User: An exposed phenylalanine, followed by a pair of aspartates, marks one loop of this YbjN domain-containing protein from Oxalobacteraceae. How does an antibody Fv fit there?

The target is: MDANLFTQSETNGLQMRDVSLFDDGSGGSCTLHVQTSPFQAQVVFFFDDPSLSAFVEQLKGLENTLEGQARLGNTYEDPYIRFVGNGMGHVIVDGVLQVSGDHMQRLEFEFRTDQTALGPFIQGLLEVAESNKL

The starting Fv is: VH: QVQLQQSGPELVRPGASVKMSCKASGYTITKSKMHWVKQRPGQALEWIGMIIPREGFITLNQKFRGKATLNVDKSSNTAYMQLSSLTSEDSAVYYCARLGSYSAYWGQGTTLTVSS VL: DIQMTQSPASLSASVGETVTITCRASENLKKGVTWYQQKQGKSPQLLVYNTDNLAEGVPSRFSGSGSGTQFSLKINSLQPEDFGGYFCQHEYRNSVTFGGGTKLEVK

Co-folded model of the target and the binder:
Amino acid sequence: MDANLFTQSETNGLQMRDVSLFDDGSGGSCTLHVQTSPFQAQVVFFFDDPSLSAFVEQLKGLENTLEGQARLGNTYEDPYIRFVGNGMGHVIVDGVLQVSGDHMQRLEFEFRTDQTALGPFIQGLLEVAESNKL
Amino acid sequence: QVQLQQSGPELVRPGASVKMSCKASGYTITKSKMHWVKQRPGQALEWIGMIIPREGFITLNQKFRGKATLNVDKSSNTAYMQLSSLTSEDSAVYYCARLGSYSAYWGQGTTLTVSS
Amino acid sequence: DIQMTQSPASLSASVGETVTITCRASENLKKGVTWYQQKQGKSPQLLVYNTDNLAEGVPSRFSGSGSGTQFSLKINSLQPEDFGGYFCQHEYRNSVTFGGGTKLEVK
Repeated sequence: MDANLFTQSETNGLQMRDVSLFDDGSGGSCTLHVQTSPFQAQVVFFFDDPSLSAFVEQLKGLENTLEGQARLGNTYEDPYIRFVGNGMGHVIVDGVLQVSGDHMQRLEFEFRTDQTALGPFIQGLLEVAESNKL
Repeated sequence: QVQLQQSGPELVRPGASVKMSCKASGYTITKSKMHWVKQRPGQALEWIGMIIPREGFITLNQKFRGKATLNVDKSSNTAYMQLSSLTSEDSAVYYCARLGSYSAYWGQGTTLTVSS
Repeated sequence: DIQMTQSPASLSASVGETVTITCRASENLKKGVTWYQQKQGKSPQLLVYNTDNLAEGVPSRFSGSGSGTQFSLKINSLQPEDFGGYFCQHEYRNSVTFGGGTKLEVK
């Protein structure tokens, strides 16, 4: 199951690929792909705060009112992705990607989109959230 | 029912390596994380590391970096841990565990004795 | 890193007494604490998850509580089967930390 945030710019976008929730309630994972010129990154993204369903509800609220935010990430730390509205049709997408090991790699990113990109992204996540209820 | 069945006791010489297994039943291992834990006799539990079998994503306690290697075989629903360059300090019971938000399932433990 | 300091390390008590075991975190926790019982020679058994929720089948004489940096496991009216080891656990980032353990012995 994939969720894609496509923008009209080839230089910016965000995709959550192969989104899956753990059966024991400990969160979920996906392959997260971010393009934010001049950088791009692909990382395994673990998330446990908030629940995927709560994140989707925050996104729906943002899509409807164009205000507020939606954040998906980890309880104690980065990494995360976040969507912030200004009430006037612009949505800022920002976040931190991080890989730890012998050497830490970290990407802080930010790009602009609008509410029309949110619908397909939300729909992709709804399918994941509903399939895991069974 | 969720069950984790670990391989049997091991008696090895210093300097050797050992590979122990943890077979899951009652669920598919790609649907959760798998943890490994060390316990020396009479001592506290010590977390070794975790693998997310679906992605092969591994987080190790720094103390076990270079000592422990974690793997999975998805087709047999089995997790593995290899310990290398064994010393007497590695003599312990080793557990695999599925540690969820509302549940915890532990294997029965694999006893490793490193003896000259 | 978050450290979990468990106290006491050992405790002697009689059947029928009430005892309390404490875990202290090195910083405020944003997730709950898990408690296990471990009998000698056996793997840990879940008692309490997310600070104050009893696991299935655990007697109501067990209770968990706490927030921030202080967490406790209380056993009311000890029974003979309650003697053994007890451990707290917390998940921080992608890692797990255990308390040092408490050995509960019959007086």

Advisor: Its heavy chain (HC) meets target Phe22, Asp23 and Asp24, while its light chain (LC) reaches Asp48 and the loop around Tyr76. Numbering runs sequentially along each chain. Every structure and outcome here is computed, with no affinity measured. Each candidate is compared with the baseline, the best design so far.

User: In which direction does HC serine 103 to arginine push predicted binding?

Advisor: Sharply downward. Ser103, in CDR-H3, only grazes target Asp24, and with arginine the complex cannot be modelled reliably. A positive charge might seem suited to this acidic loop, but the long side chain may not fit.

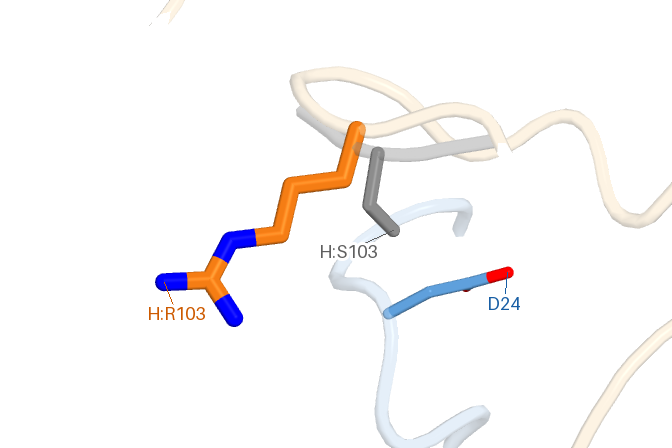
HC serine 103 to arginine beside target Asp24, with the old side chain gray, the new one orange and target residues blue. Here and below, any dashes link polar atoms that lie close in one sampled model; the text counts only contacts that most of the models share.

User: True or false: HC arginine 98 to lysine changes predicted binding very little.

Advisor: False; it improves, making this the baseline. Arg98 in CDR-H3 forms a salt bridge with target Asp24, whereas lysine pairs with both Asp23 and Asp24. Its compact charged tip may sit more easily between them.

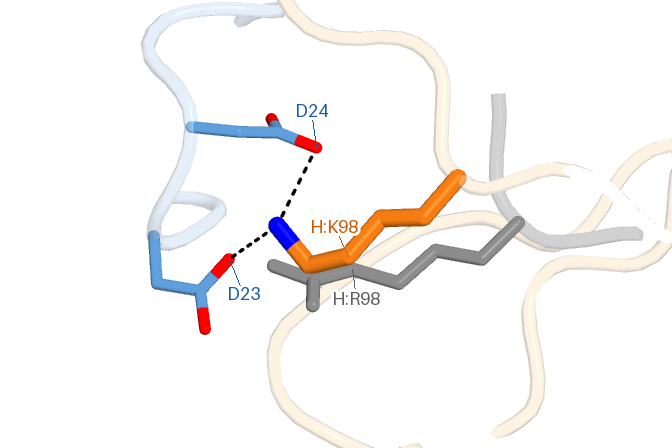
HC arginine 98 to lysine with target Asp23 and Asp24.

User: Is predicted binding impaired by LC lysine 31 to leucine?

Advisor: Yes, impaired. Leucine keeps this CDR-L1 position against target Thr75 but cannot form the salt bridge to Asp48. New hydrogen bonds elsewhere apparently do not make up for it.

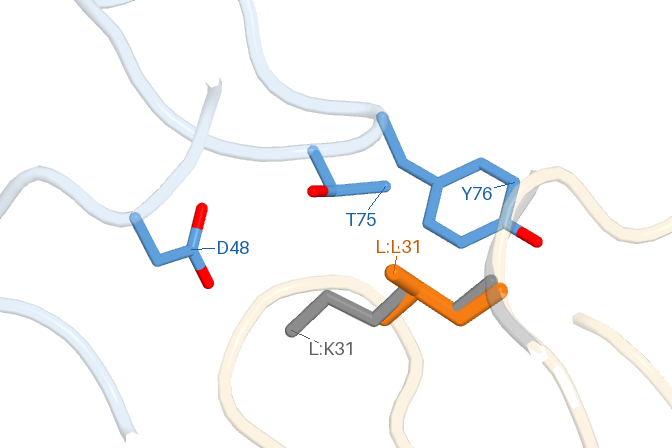
LC lysine 31 to leucine with target Asp48, Thr75 and Tyr76.

User: Which way does HC lysine 31 to tryptophan move predicted binding?

Advisor: Far downward. Lys31 in CDR-H1 lies against target Asp23, and their backbones share a hydrogen bond. Tryptophan leaves the binding arrangement uncertain; a bulky neutral ring plausibly suits this acidic spot poorly.

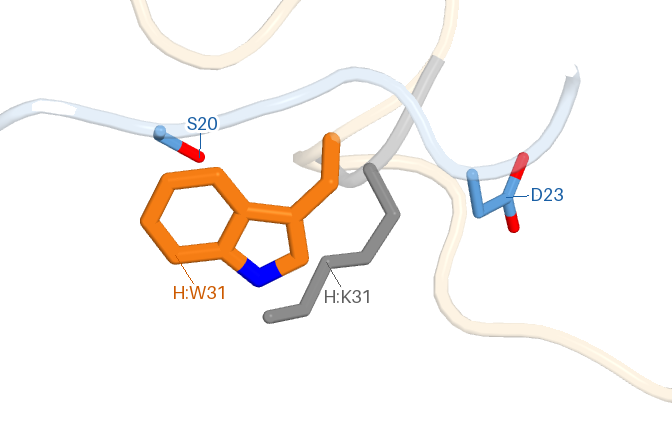
HC lysine 31 to tryptophan, overlaid on the earlier pose, near target Ser20 and Asp23.

User: True or false: pairing HC lysine 31 to tryptophan with HC phenylalanine 57 to isoleucine leaves predicted binding near the baseline.

Advisor: False; it deteriorates greatly, again without a dependable pose. Phe57 in CDR-H2 rests on target Phe46 in the baseline. Since tryptophan alone is so damaging, this says little about isoleucine.

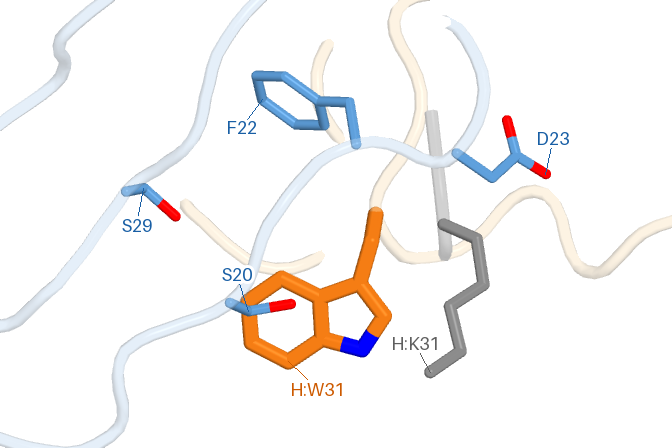
HC lysine 31 to tryptophan, overlaid on the earlier pose, near target Ser20, Phe22 and Asp23.

User: Does predicted binding suffer from LC lysine 30 to proline with LC lysine 31 to arginine?

Advisor: Yes, it suffers. Arg31 preserves the salt bridge to target Asp48. Pro30 still touches Tyr76 but loses Thr75 and, lacking an amide hydrogen, the backbone hydrogen bond to Tyr76, which Arg31 now makes. LC Ile2 also leaves Tyr76. Proline may distort CDR-L1, though neither substitution is isolated.

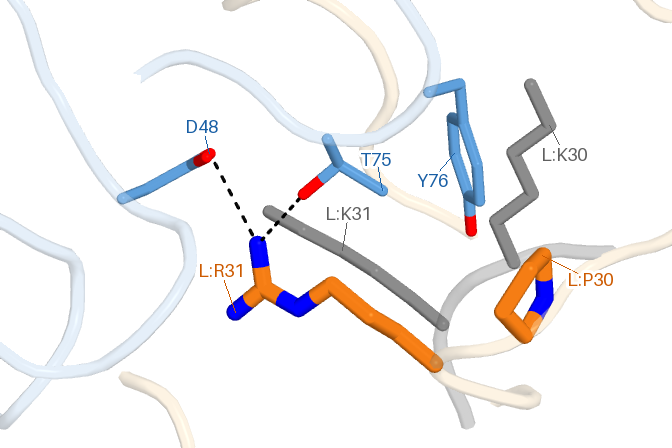
LC lysine 30 to proline and lysine 31 to arginine with target Asp48, Thr75 and Tyr76.

User: Where do HC lysine 98 to histidine and HC leucine 99 to histidine send predicted binding?

Advisor: Steeply downward, with no trustworthy placement on the target. Lys98 pairs with target Asp23 and Asp24, while Leu99 just brushes Asp24 and Ser26. Shorter and mostly neutral, histidine is probably a poor substitute for that lysine, but either change could be responsible.

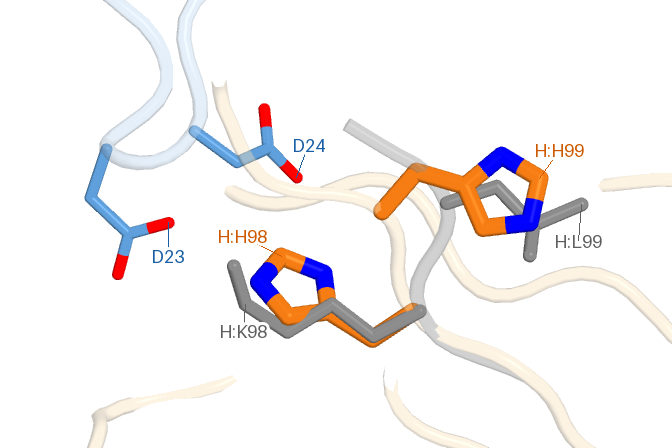
HC lysine 98 to histidine and leucine 99 to histidine, overlaid on the earlier pose, near target Asp23 and Asp24.

User: True or false: HC glycine 100 to serine with LC asparagine 94 to phenylalanine hardly alters predicted binding.

Advisor: False; it improves, and both join the baseline. Ser100 settles against target Asp24, which glycine scarcely reaches. In CDR-L3, Asn94 has no stable partner, but phenylalanine meets target Phe46. The added packing seems to outweigh losing HC Lys98's bridge to Asp24 and HC Ser101's hydrogen bonds to the backbone of that loop. The credit cannot be divided.

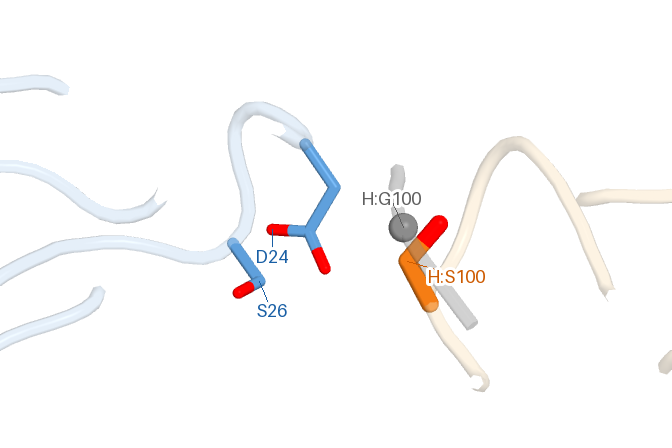
HC glycine 100 to serine with target Asp24 and Ser26.

User: Is predicted binding impaired by HC glutamate 55 to histidine, HC phenylalanine 57 to tyrosine and LC serine 95 to proline together?

Advisor: Not at all; it's enhanced, and all are carried forward. The pose shifts. Like glutamate, His55 hydrogen-bonds to target Ser29 and touches Val44, but it adds hydrogen bonds to Asp18 and packing on Cys30. Tyr57 keeps Phe46, gains Val44 and hydrogen-bonds to Glu77. Neither residue at LC 95 makes lasting contact. Removing a negative charge may help near Asp18, which HC Arg54 now salt-bridges, but the gain belongs to the group.

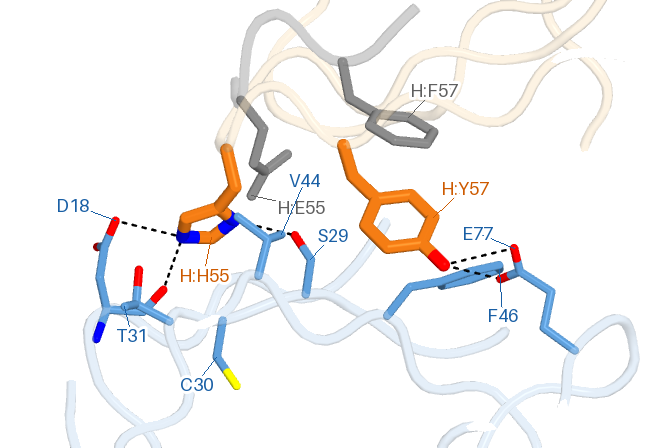
HC glutamate 55 to histidine and phenylalanine 57 to tyrosine with target Asp18, Ser29, Val44, Phe46 and Glu77.

User: In which direction do HC serine 32 to leucine, LC tyrosine 92 to leucine and LC phenylalanine 94 to tyrosine push predicted binding?

Advisor: Strongly downward. Leu92 loosens the packing on target Thr75. Phe94, by now against Tyr76 and Glu77, keeps only Tyr76 as tyrosine. HC 32 stays at the fringe of Phe22. A looser fit around the Tyr76 loop may explain the drop, without singling out one substitution.

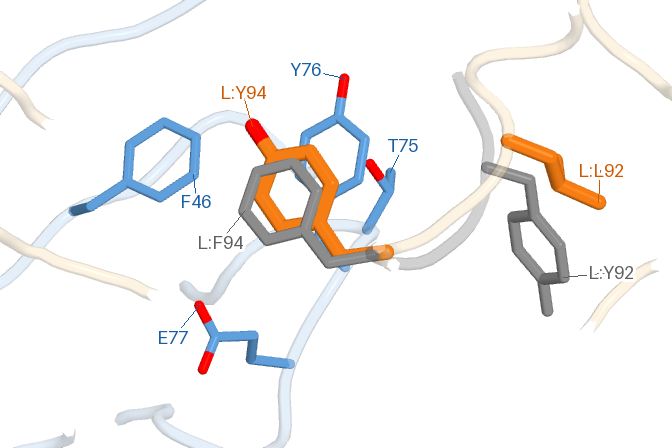
LC tyrosine 92 to leucine and phenylalanine 94 to tyrosine with target Phe46, Thr75, Tyr76 and Glu77.

User: True or false: HC isoleucine 52 to tyrosine, threonine 59 to arginine and lysine 98 to arginine make little difference to predicted binding.

Advisor: False; it deteriorates badly, and no convincing pose emerges. Ile52 nestles among target Phe22, Ser29 and Phe46, Thr59 hydrogen-bonds to Glu77, and Lys98 pairs with Asp23. Larger residues may crowd CDR-H2, and Arg98 reverses an earlier gain.

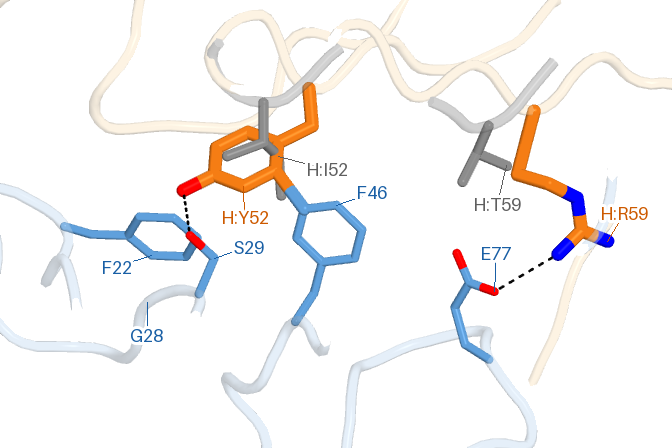
HC isoleucine 52 to tyrosine and threonine 59 to arginine with target Phe22, Ser29, Phe46 and Glu77.

User: Do HC lysine 31 to tyrosine and HC serine 32 to leucine weaken predicted binding?

Advisor: Yes, severely, leaving the pose in doubt. Lys31 holds target Asp23, while Ser32 only skims Phe22 and Asp23. This echoes the tryptophan result at HC 31, although Leu32 appears in another poor candidate too.

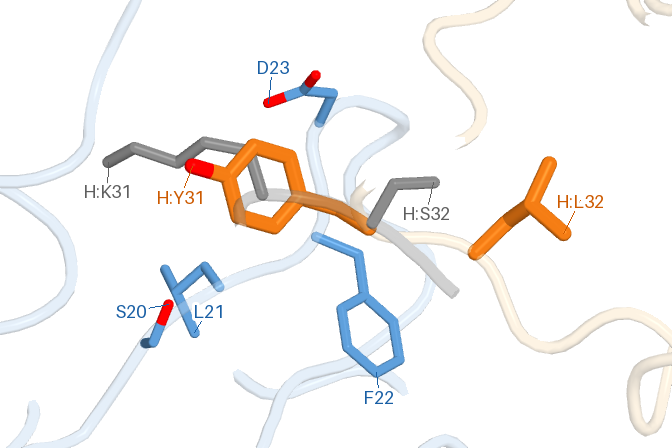
HC lysine 31 to tyrosine and serine 32 to leucine with target Ser20, Phe22 and Asp23.

User: Which way do HC threonine 30 to leucine, HC histidine 55 to tryptophan and LC lysine 31 to methionine take predicted binding?

Advisor: A long way down, with no reliable complex. Thr30 hardly reaches target Ser20, but His55 bonds to Asp18 and Ser29, and LC Lys31 to Asp48 and Thr75. Tryptophan may be too large, and methionine cannot form a salt bridge; their shares are unknown.

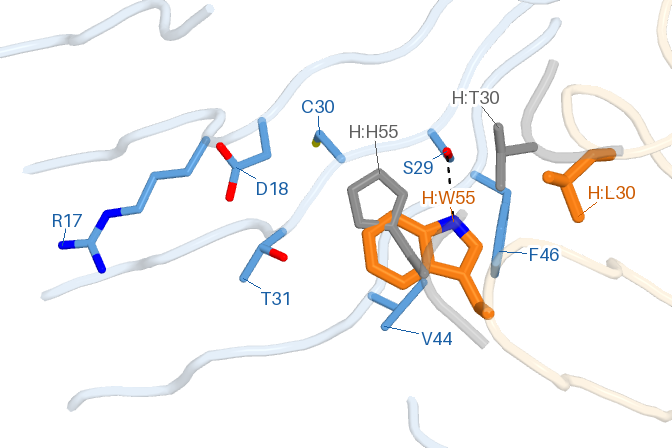
HC threonine 30 to leucine and histidine 55 to tryptophan with target Asp18, Ser29, Cys30 and Val44.

User: True or false: HC histidine 55 to isoleucine barely changes predicted binding.

Advisor: False; it deteriorates. Isoleucine keeps the packing on target Ser29, Cys30 and Val44 but loses the hydrogen bonds to Asp18 and Ser29. Filling this space apparently is not enough without polar atoms.

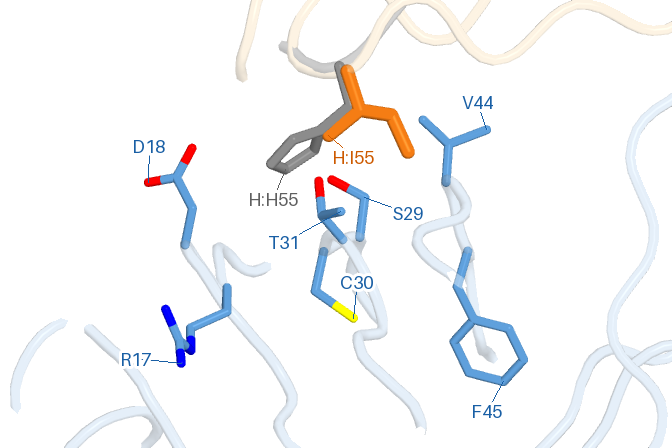
HC histidine 55 to isoleucine with target Asp18, Ser29, Cys30 and Val44.

User: Is predicted binding impaired by HC lysine 31 to histidine with HC threonine 59 to isoleucine?

Advisor: Yes, impaired. His31 retains the backbone hydrogen bond to target Asp23 but not the packing. Ile59 touches Glu77 yet has no hydroxyl to bond with it, and LC Arg93 loses its salt bridge to Asp78. Any of these losses could contribute.

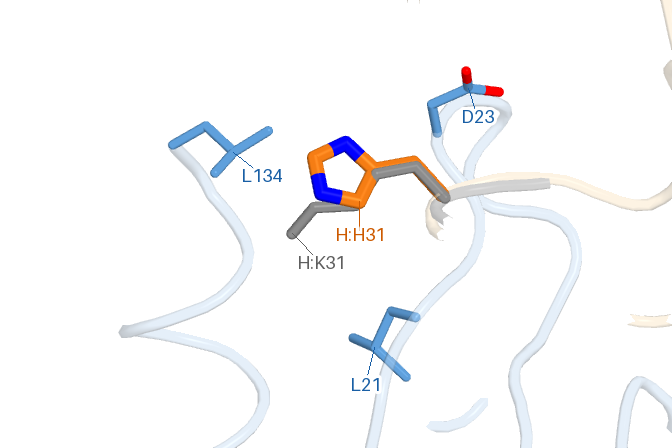
HC lysine 31 to histidine with target Leu21, Asp23 and Leu134.

User: In which direction do HC serine 32 to asparagine and HC tyrosine 57 to arginine push predicted binding?

Advisor: Sharply downward. Asn32 gains a hydrogen bond to target Asp23, and Arg57 salt-bridges Glu77 while staying on Val44 and Phe46. However, HC Thr59, HC Ser101 and LC Arg93 lose their bonds to Glu77, Asp24 and Asp78, respectively. These contacts do not fully explain so large a drop.

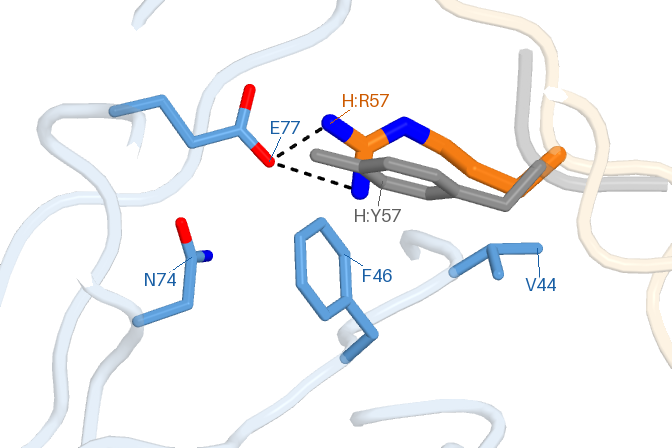
HC tyrosine 57 to arginine with target Val44, Phe46, Asn74 and Glu77.

User: Which design comes out best, and what does this target want?

Advisor: The best carries HC His55, Tyr57, Lys98 and Ser100 with LC Phe94 and Pro95. It has a confidently modelled interface and is predicted to bind far better than the start.

Its sequence is: VH: QVQLQQSGPELVRPGASVKMSCKASGYTITKSKMHWVKQRPGQALEWIGMIIPRHGYITLNQKFRGKATLNVDKSSNTAYMQLSSLTSEDSAVYYCAKLSSYSAYWGQGTTLTVSS VL: DIQMTQSPASLSASVGETVTITCRASENLKKGVTWYQQKQGKSPQLLVYNTDNLAEGVPSRFSGSGSGTQFSLKINSLQPEDFGGYFCQHEYRFPVTFGGGTKLEVK

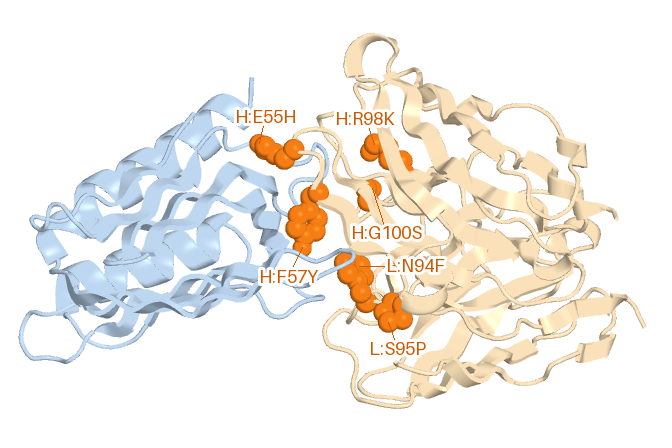
The final complex, with the target pale blue, the binder pale orange and side chains that differ from the start as orange spheres.

The predictions favor well-placed positive charges along the target's acidic edges: lysines at HC 31 and 98 by Asp23, and at LC 31 opposite Asp48. At HC 55 they favor histidine, which both packs and hydrogen-bonds around target Asp18 and Ser29.

With less evidence for individual positions, they favor HC Ile52 and Tyr57 over the hydrophobic patch of target Phe22, Val44 and Phe46, hydroxyls at HC 57 and 59 for Glu77, small HC Ser100 against Asp24, and aromatics at LC 92 and 94 along the Tyr76 loop.

They disfavor bulky rings at HC 31, arginine at HC 103, and purely hydrophobic replacements at HC 55 or LC 31. Candidates that enlarge HC Ser32 also fare poorly, though always alongside other substitutions.